Student: The target is a putative anti-sigma regulatory factor, a serine/threonine protein kinase from Catenulispora.

Target sequence: MDPEAHSLRTSAGIETGSDLDGEAGTEAETVVIQVPADADYLPIIRSASAHVATKLGCTLSEVADLRLAVDEACGLLLRHTVRDGDATDGANSVGDLVCRFILEGSSLRAVLSRQARNVASPQSDEFGWTILSALVDDIVWRVDGPTVHVEILKRRTGGK

Starting minibinder: MKAKSLEEVIEYLMEKYNLTNIDYIKPVKMKDGELYKIVRLELPDGGYAYIILAEYDENGKVIKLTVRESIRYDVFEFEEEQ

Predicted structure:
């Protein structure tokens, strides 16, 4: 009674309610900011990150940490993707930097995205990666078709 | 790695680029036990800034200092002359 059909029941052994495609929460607040991929506009994203962190109840120290982390995450995108002049030949907004702040219960997720080509592994940027690792709880670099993402997760330490 | 102290680098940058404010300074301990201090220097008007990452050993001696403009693509490496 043990056919080779048992070979891959991994999904059955960890059945998590049919892919957990139920609601991941009743609702998550999201703030989206889009600016040109240029350092001159990063202060807008930086100010927004401080505001969102304050709304989540972060301490002043945590807000300062998040501001720096968002700056560095943006820098990783700008340094490791190509804003080749040819990418702007017909679409001014192609390659813009998009920052999505997602408030998920007791956590803040910042997803920075850019439609651009990834030209180097971000882990080779030891300086930037070290700073992010020190300031946030999780970091993901992801390439999804024409879009490069860096995602950072910061858990709230308290209800303040 | 060639700089002798974080203070030496801070003084150099502040004098060279007319930076007068330490906007952020925080010691951190990484999950693997490594010890760092992160410092951000900014212009009097809050514009152009530098970030310094200082790595320390268990005895409080600096092992390595790396300096970068916080937003620009350039990396400045500070070499100690001895």
């Amino acid at each position: 009674m043990d056919p080779e059909a048992h070979s891959l029941r991994t999904s059955a052994g960890i059945e998590t309610g049919s892919d957990l495609d139920g609601e991941a929460g009743t609702e998550a607040e999201t703030v989206v900011i889009q600016v040109p991929a240029d350092a001159d506009y990063l202060p807008i994203i930086r100010s927004a990150s401080a505001h969102v962190a304050t709304k989540l109840g972060c301490t002043l120290s945590e807000v300062a940490d998040l501001r720096l982390a968002v700056d560095e995450a943006c820098g990783l995108l700008l340094r490791h993707t190509v804003r080749d002049g040819d990418a702007t030949d017909g679409a001014n907004s192609v390659g813009d930097l998009v920052c999505r702040f997602i408030l998920e219960g007791s956590s803040l997720r910042a997803v920075l995205s850019r439609q651009a080509r990834n030209v180097a592994s971000p882990q080779s940027d030891e300086f930037g990666w070290t700073i992010l690792s020190a300031l946030v709880d999780d970091i993901v670099w992801r390439v999804d078709g024409p879009t490069v993402h860096v995602e950072i997760l910061k858990r709230r330490t308290g209800g303040k | 790695m060639k700089a002798k102290s974080l203070e030496e680098v801070i003084e150099y940058l502040m004098e060279k680029y007319n930076l007068t404010n330490i906007d952020y300074i925080k010691p951190v301990k990484m999950k693997d036990g490594e010890l760092y201090k992160i410092v951000r220097l900014e212009l009097p008007d809050g514009g152009y800034a530098y970030i310094i990452l200082a790595e320390y050993d268990e005895n409080g001696k600096v092992i390595k200092l790396t300096v970068r403009e916080s937003i620009r693509y350039d990396v400045f490496e500070f070499e100690e002359e001895q």

Tutor: All structures and outcomes here are computed, not measured.

Student: How does the binder fare with Tyr24→Met + Ile51→Met?

Tutor: Tyr24 rests on the target's Ala64 and Leu68 and hydrogen-bonds to its Asp65, while Ile51 meets target Leu68, Phe127 and Ile131. The variant scores below the start, with no reliable binding pose. Methionine lacks tyrosine's hydroxyl and is more flexible than isoleucine, so either substitution could be responsible.

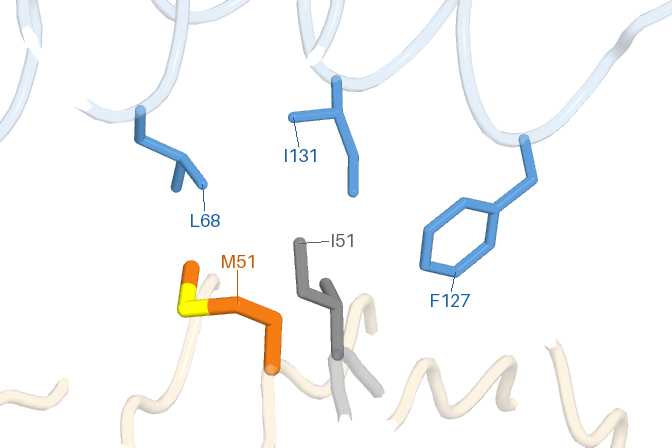
Ile51→Met, with the old side chain gray, the new one orange, and target Leu68, Phe127 and Ile131 blue. In every panel, a dashed line is a polar contact in that particular model; the discussion ignores those that don't recur across predictions.

Student: What about Tyr24→Arg + Ile71→Leu?

Tutor: The same tyrosine changes, along with a loop residue that grazes target Ala39. Predicted binding is weaker and the placement uncertain. Arginine could in principle pair with target Asp65, but it may replace the ring's packing poorly.

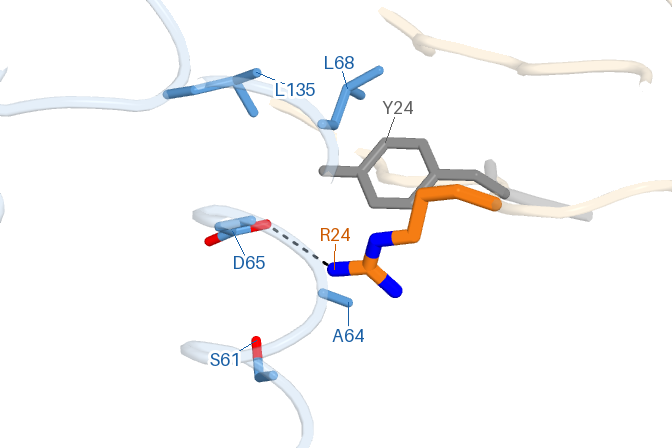
Tyr24→Arg with target Ala64, Asp65 and Leu68.

Student: And Tyr24→His + Leu53→Thr?

Tutor: Besides the tyrosine, this replaces a leucine lying against target Phe127 and Thr130. It scores far below the start, and no dependable pose emerges. Both new side chains are smaller and more polar, which probably thins the nonpolar contact in two places.

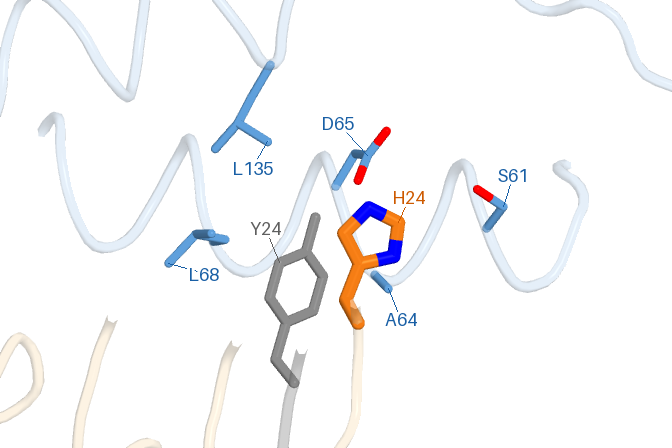
Tyr24→His with target Ala64, Asp65 and Leu68.

Student: What does Lys26→His + Ile71→Asn do?

Tutor: Lys26 forms a salt bridge with target Asp65, whereas Ile71 has only its glancing contact. Predicted binding is much weaker. The new contacts are unclear, but histidine is shorter and mostly uncharged, so losing the bridge is a plausible cause.

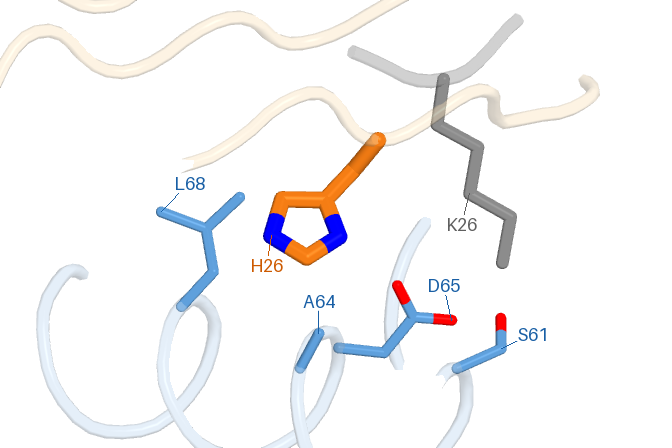
Lys26→His with target Ser61 and Asp65.

Student: How about Arg40→Leu + Arg68→Gln?

Tutor: Binder Arg40 sits near a like charge, target Arg46. Binder Arg68 makes salt bridges with target Glu72 and Asp125 and leans on target Arg79 and Phe127. This variant scores below the start and has no settled pose. Any relief from repulsion seems outweighed by what one or both arginines supply.

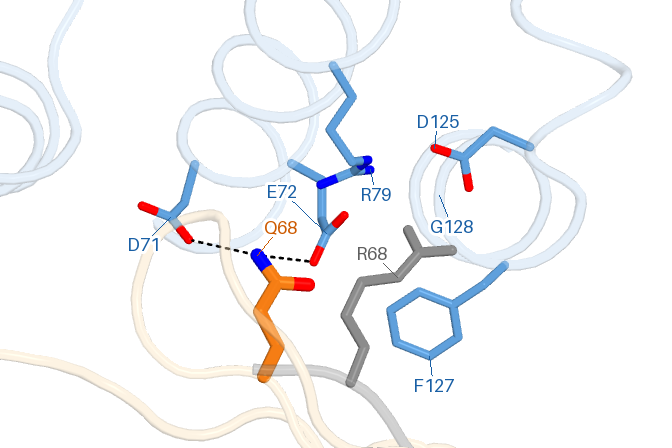
Arg68→Gln with target Glu72, Arg79, Asp125 and Phe127.

Student: What happens with Ile71→Leu + Arg72→Val?

Tutor: In this binder loop, Ile71 skims target Ala39 and Arg72 has no lasting partner. Predicted binding is weaker, with the binder's position in doubt. Such sparse contacts don't explain the drop.

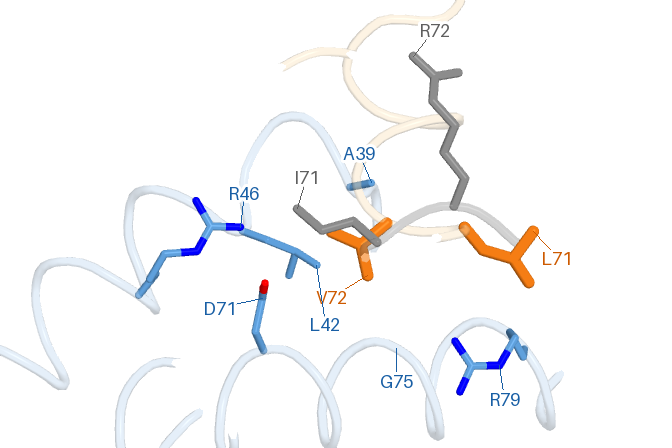
Ile71→Leu + Arg72→Val with target Ala39, Leu42 and Arg79.

Student: And Lys26→Asn + Lys64→Tyr?

Tutor: Lys26 pairs with target Asp65, while Lys64, on the binder's fourth strand, has no regular contact. The result scores far below the start. There is no trustworthy pose, but a short, neutral asparagine cannot keep the salt bridge, which may account for the loss.

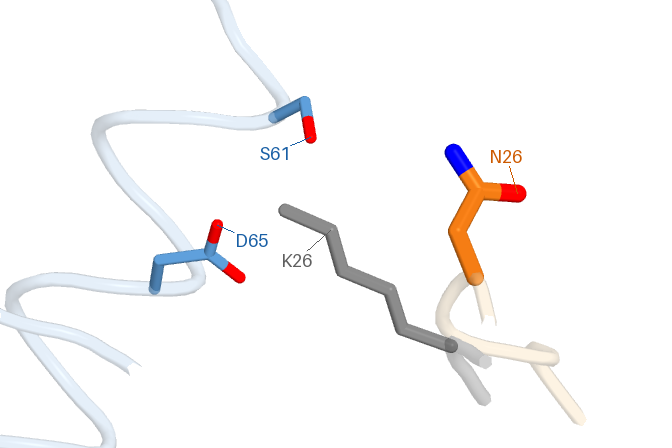
Lys26→Asn with target Ser61 and Asp65.

Student: What comes of Arg68→Ile + Tyr73→Leu?

Tutor: Arg68 reaches target Glu72 and Asp125; Tyr73, on the binder's fifth strand, holds nothing steadily. Predicted binding is weaker, and the arrangement is unresolved. Isoleucine offers those acidic groups no polar partner, a possible cost.

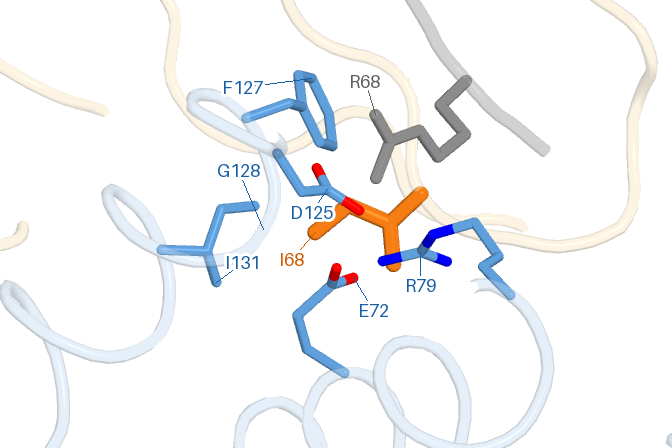
Arg68→Ile laid onto the earlier design's pose, with target Glu72, Asp125 and Phe127.

Student: How does Lys26→Asn + Tyr36→Asn compare?

Tutor: Alongside the lysine that pairs with target Asp65, this changes a tyrosine resting on target Thr130. It scores far below the start, without a clear pose. Every variant replacing Lys26 falls sharply, which points to the lysine, although none changes it alone.

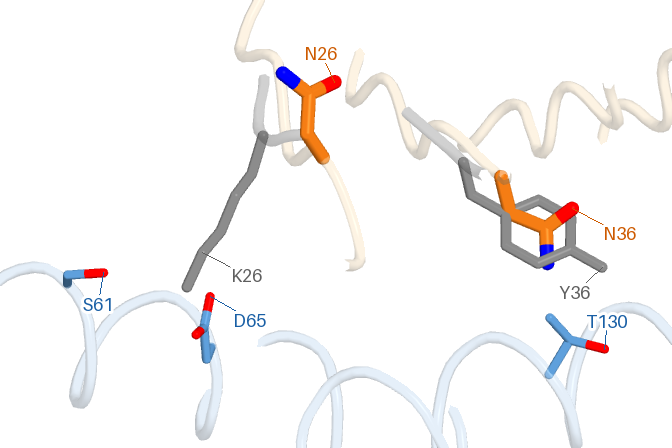
Lys26→Asn + Tyr36→Asn with target Ser61, Asp65 and Thr130.

Student: What about Ile51→Arg + Val67→Ile + Arg68→Leu?

Tutor: Ile51 sits among target Leu68, Phe127 and Ile131, Val67 brushes that phenylalanine, and Arg68 supplies its salt bridges. Predicted binding is far weaker, and the binder cannot be placed with confidence. Putting a charge into a greasy patch while removing one beside acidic residues probably mismatches both surfaces.

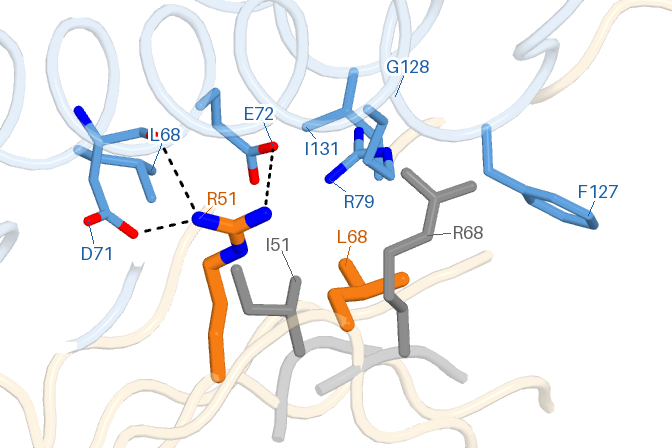
Ile51→Arg + Arg68→Leu with target Leu68, Glu72, Phe127 and Ile131.

Student: And Ile38→Met + Lys64→Arg + Val67→Ala?

Tutor: Ile38 contacts target Leu135, Lys64 has no steady partner, and Val67 just reaches target Phe127. The variant scores below the start, which is still the running best. Its pose is uncertain. Isoleucine and valine both favor strands, so replacing them might loosen the binder's sheet as well as its packing.

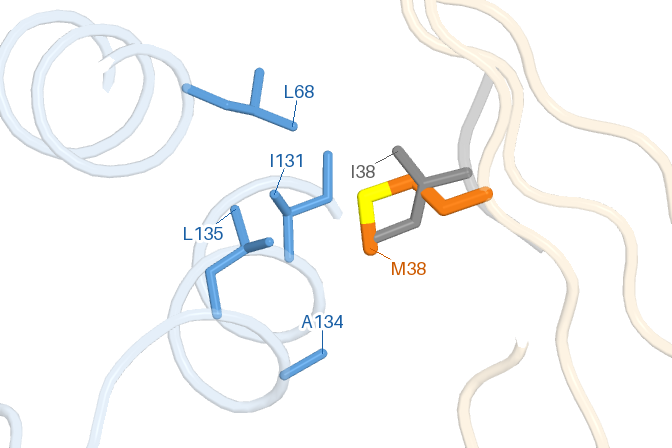
Ile38→Met with target Leu68, Ile131, Ala134 and Leu135.

Student: What does Glu34→Lys + Gly47→Asn + Arg72→Lys do?

Tutor: None of the old residues touches the target consistently. Predicted binding is stronger, so all three substitutions carry forward into the running best. Lys34 still has no steady contact, Asn47 grazes target Pro43, and Lys72 grazes target Arg79. Elsewhere, binder Glu42 gains a salt bridge with target Arg67. A subtle reseating may help, but no single substitution can take the credit.

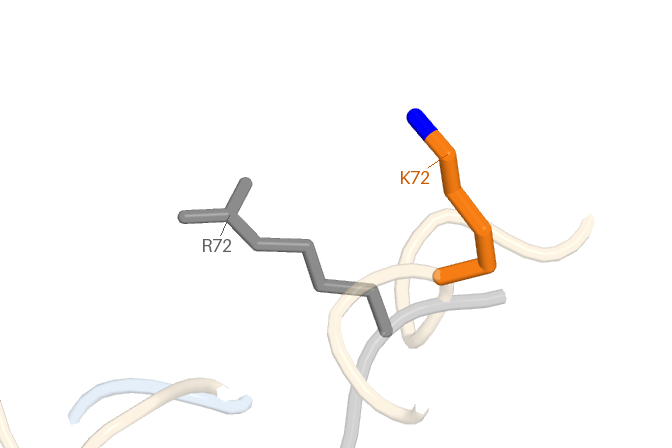
Arg72→Lys, with no target residue near enough to be drawn.

Student: From there, how does Tyr24→Gly + Ile38→Trp fare?

Tutor: Tyr24 now lies against target Ala64, Asp65, Leu68 and Leu135, keeping its hydrogen bond, and Ile38 meets target Ile131. This scores far below the running best, with no reliable pose. Glycine removes the ring entirely, and bulky tryptophan may crowd the target helix.

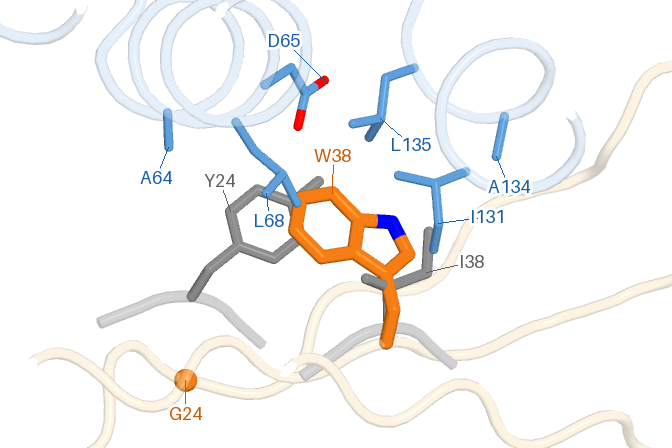
Tyr24→Gly + Ile38→Trp laid onto the earlier design's pose, with target Asp65, Leu68, Ile131 and Leu135.

Student: And Glu42→Phe + Leu53→Phe?

Tutor: Glu42 pairs with target Arg67, and Leu53 nestles against target Phe127, Thr130 and Ile131. Predicted binding is much weaker, leaving the new contacts unknown. Phenylalanine cannot form the salt bridge, and at position 53 its ring may be too large.

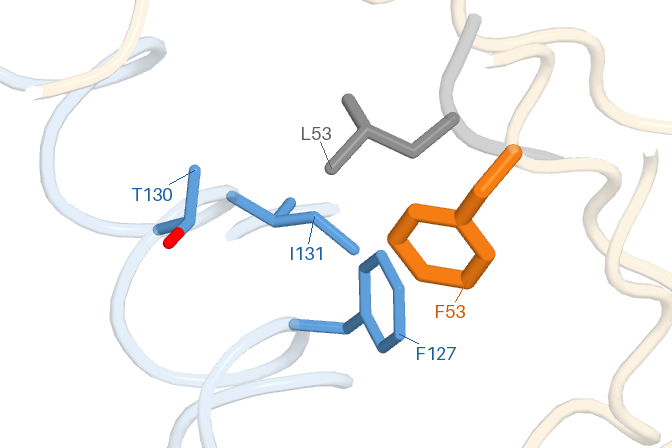
Leu53→Phe with target Phe127, Thr130 and Ile131.

Student: What happens with Arg68→Leu + Glu80→Asn?

Tutor: Arg68 still bridges to target Glu72 and Asp125 and touches target Phe127; Glu80 is a loop residue without a stable contact. The variant scores below the running best. The leucine keeps the phenylalanine contact but loses the bridges, a likely cause, and Asn80 stays unengaged. Binder Met30 picks up target Thr130 as binder Leu53 lets go of it, and binder Glu42 parts from target Arg67.

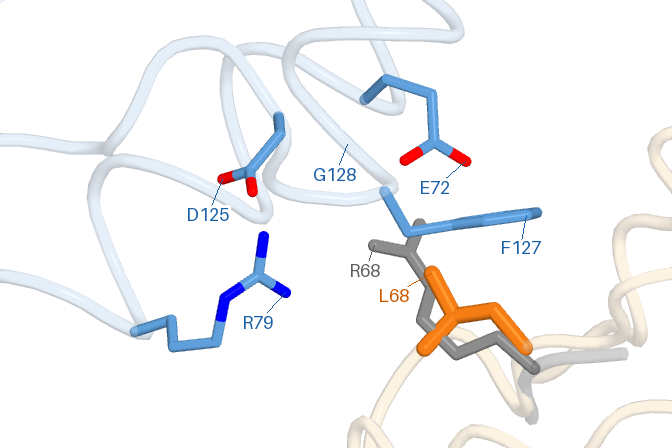
Arg68→Leu with target Glu72, Asp125 and Phe127.

Student: How about Arg68→Gln + Val75→Ile + Glu80→Val?

Tutor: Arg68 has those same partners, while Val75 and Glu80 have no persistent ones. Predicted binding is about unchanged, so the running best stays. Gln68 hydrogen-bonds to target Glu72 and Arg79 and still rests on target Phe127. Ile75 lightly meets target Asp125 and Phe127, and Val80 remains unengaged. Hydrogen bonds may stand in for the salt bridges, hinting that Arg40→Leu contributes to the earlier glutamine variant's drop, though the backgrounds differ.

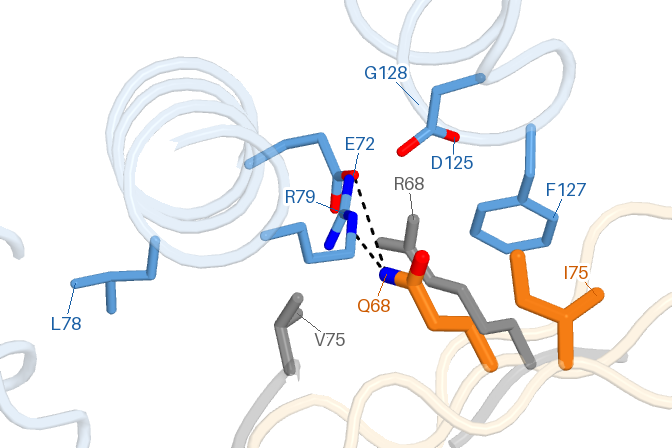
Arg68→Gln + Val75→Ile with target Glu72, Arg79, Asp125 and Phe127.

Student: What comes of Tyr73→Gly + Glu80→Val?

Tutor: Neither old residue has a lasting target contact. The pair scores above the running best, and both substitutions are kept. Gly73 just reaches target Arg79, Val80 has no steady partner, and the bridge from binder Glu42 to target Arg67 disappears. These contacts don't explain the gain; perhaps glycine lets the neighboring loop settle differently.

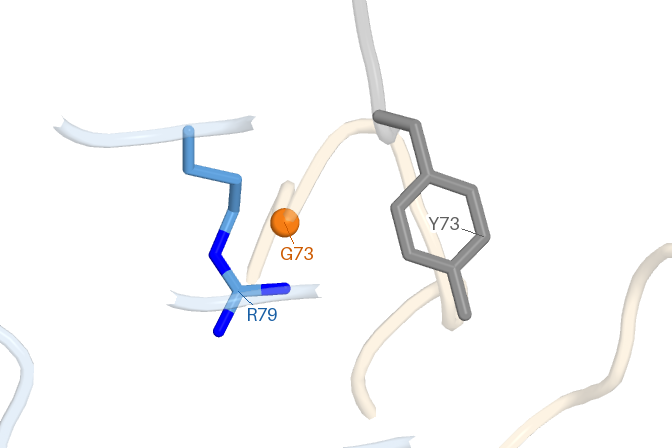
Tyr73→Gly with target Arg79, the old binder laid onto the new pose.

Student: And Leu43→Asn + Ile71→Val?

Tutor: Both sit in binder loops, where Leu43 has no regular contact and Ile71 now presses on target Ala39. Predicted binding is stronger, and both substitutions carry forward. Asn43 stays unengaged, while Val71 brushes target Arg79. Binder Met30 gains target Thr130, and binder Ile51 gains target Glu72. Packing is lost from binder Lys26, Met30 and Tyr36 onto target Asp65, Ser133 and Thr130, respectively. The benefit may come from a shift in seating, with neither substitution isolated.

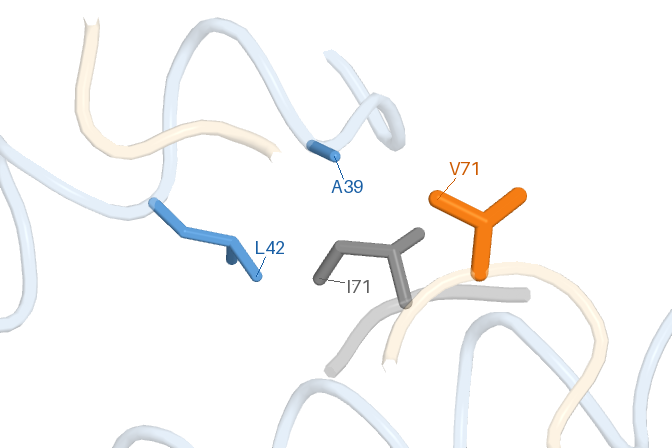
Ile71→Val with target Ala39 and Leu42.

Student: Which design is best overall?

Tutor: That last variant, which scores far above the start and has a confidently predicted interface. It carries Glu34→Lys + Leu43→Asn + Gly47→Asn + Ile71→Val + Arg72→Lys + Tyr73→Gly + Glu80→Val.

Final sequence: MKAKSLEEVIEYLMEKYNLTNIDYIKPVKMKDGKLYKIVRLENPDGNYAYIILAEYDENGKVIKLTVRESVKGDVFEFEVEQ

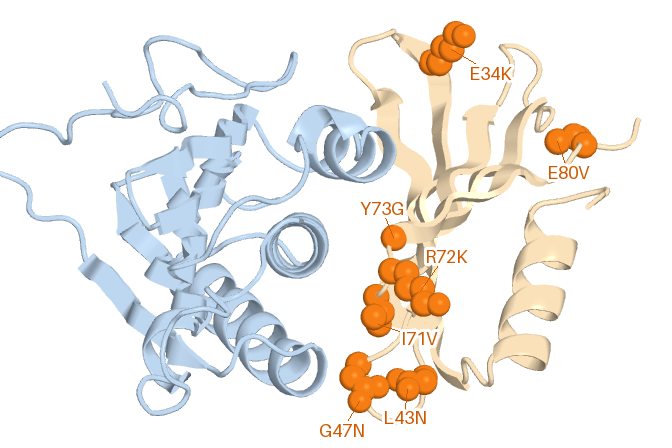
The whole final complex, with the target pale blue, the binder pale orange, and side chains that differ from the start as orange spheres.

Student: What does this target want from a binder?

Tutor: The predictions favor a sheet laying medium-sized nonpolar side chains against the target's helices: binder Ile38, Ile51 and Leu53 over the patch around target Phe127 and Ile131. They also favor binder Tyr24, with its ring on target Ala64 and Leu68, and binder Lys26, both engaging target Asp65.

Binder position 68 seems to need a long polar side chain that reaches target Glu72 while lying on target Phe127: arginine, or possibly glutamine. In the final model, binder Asp23, Arg40 and Glu42 also pair with target Arg67, Asp71 and Arg46, respectively, and binder Asn47 hydrogen-bonds to target Asp40.

Because substitutions come in groups, each position's role is an inference. Still, the predictions argue against replacing Tyr24 or Lys26, making position 68 purely nonpolar, or putting charged, polar or bulky residues into the central nonpolar patch. They favor keeping that core and varying the loops and strand positions around its edge.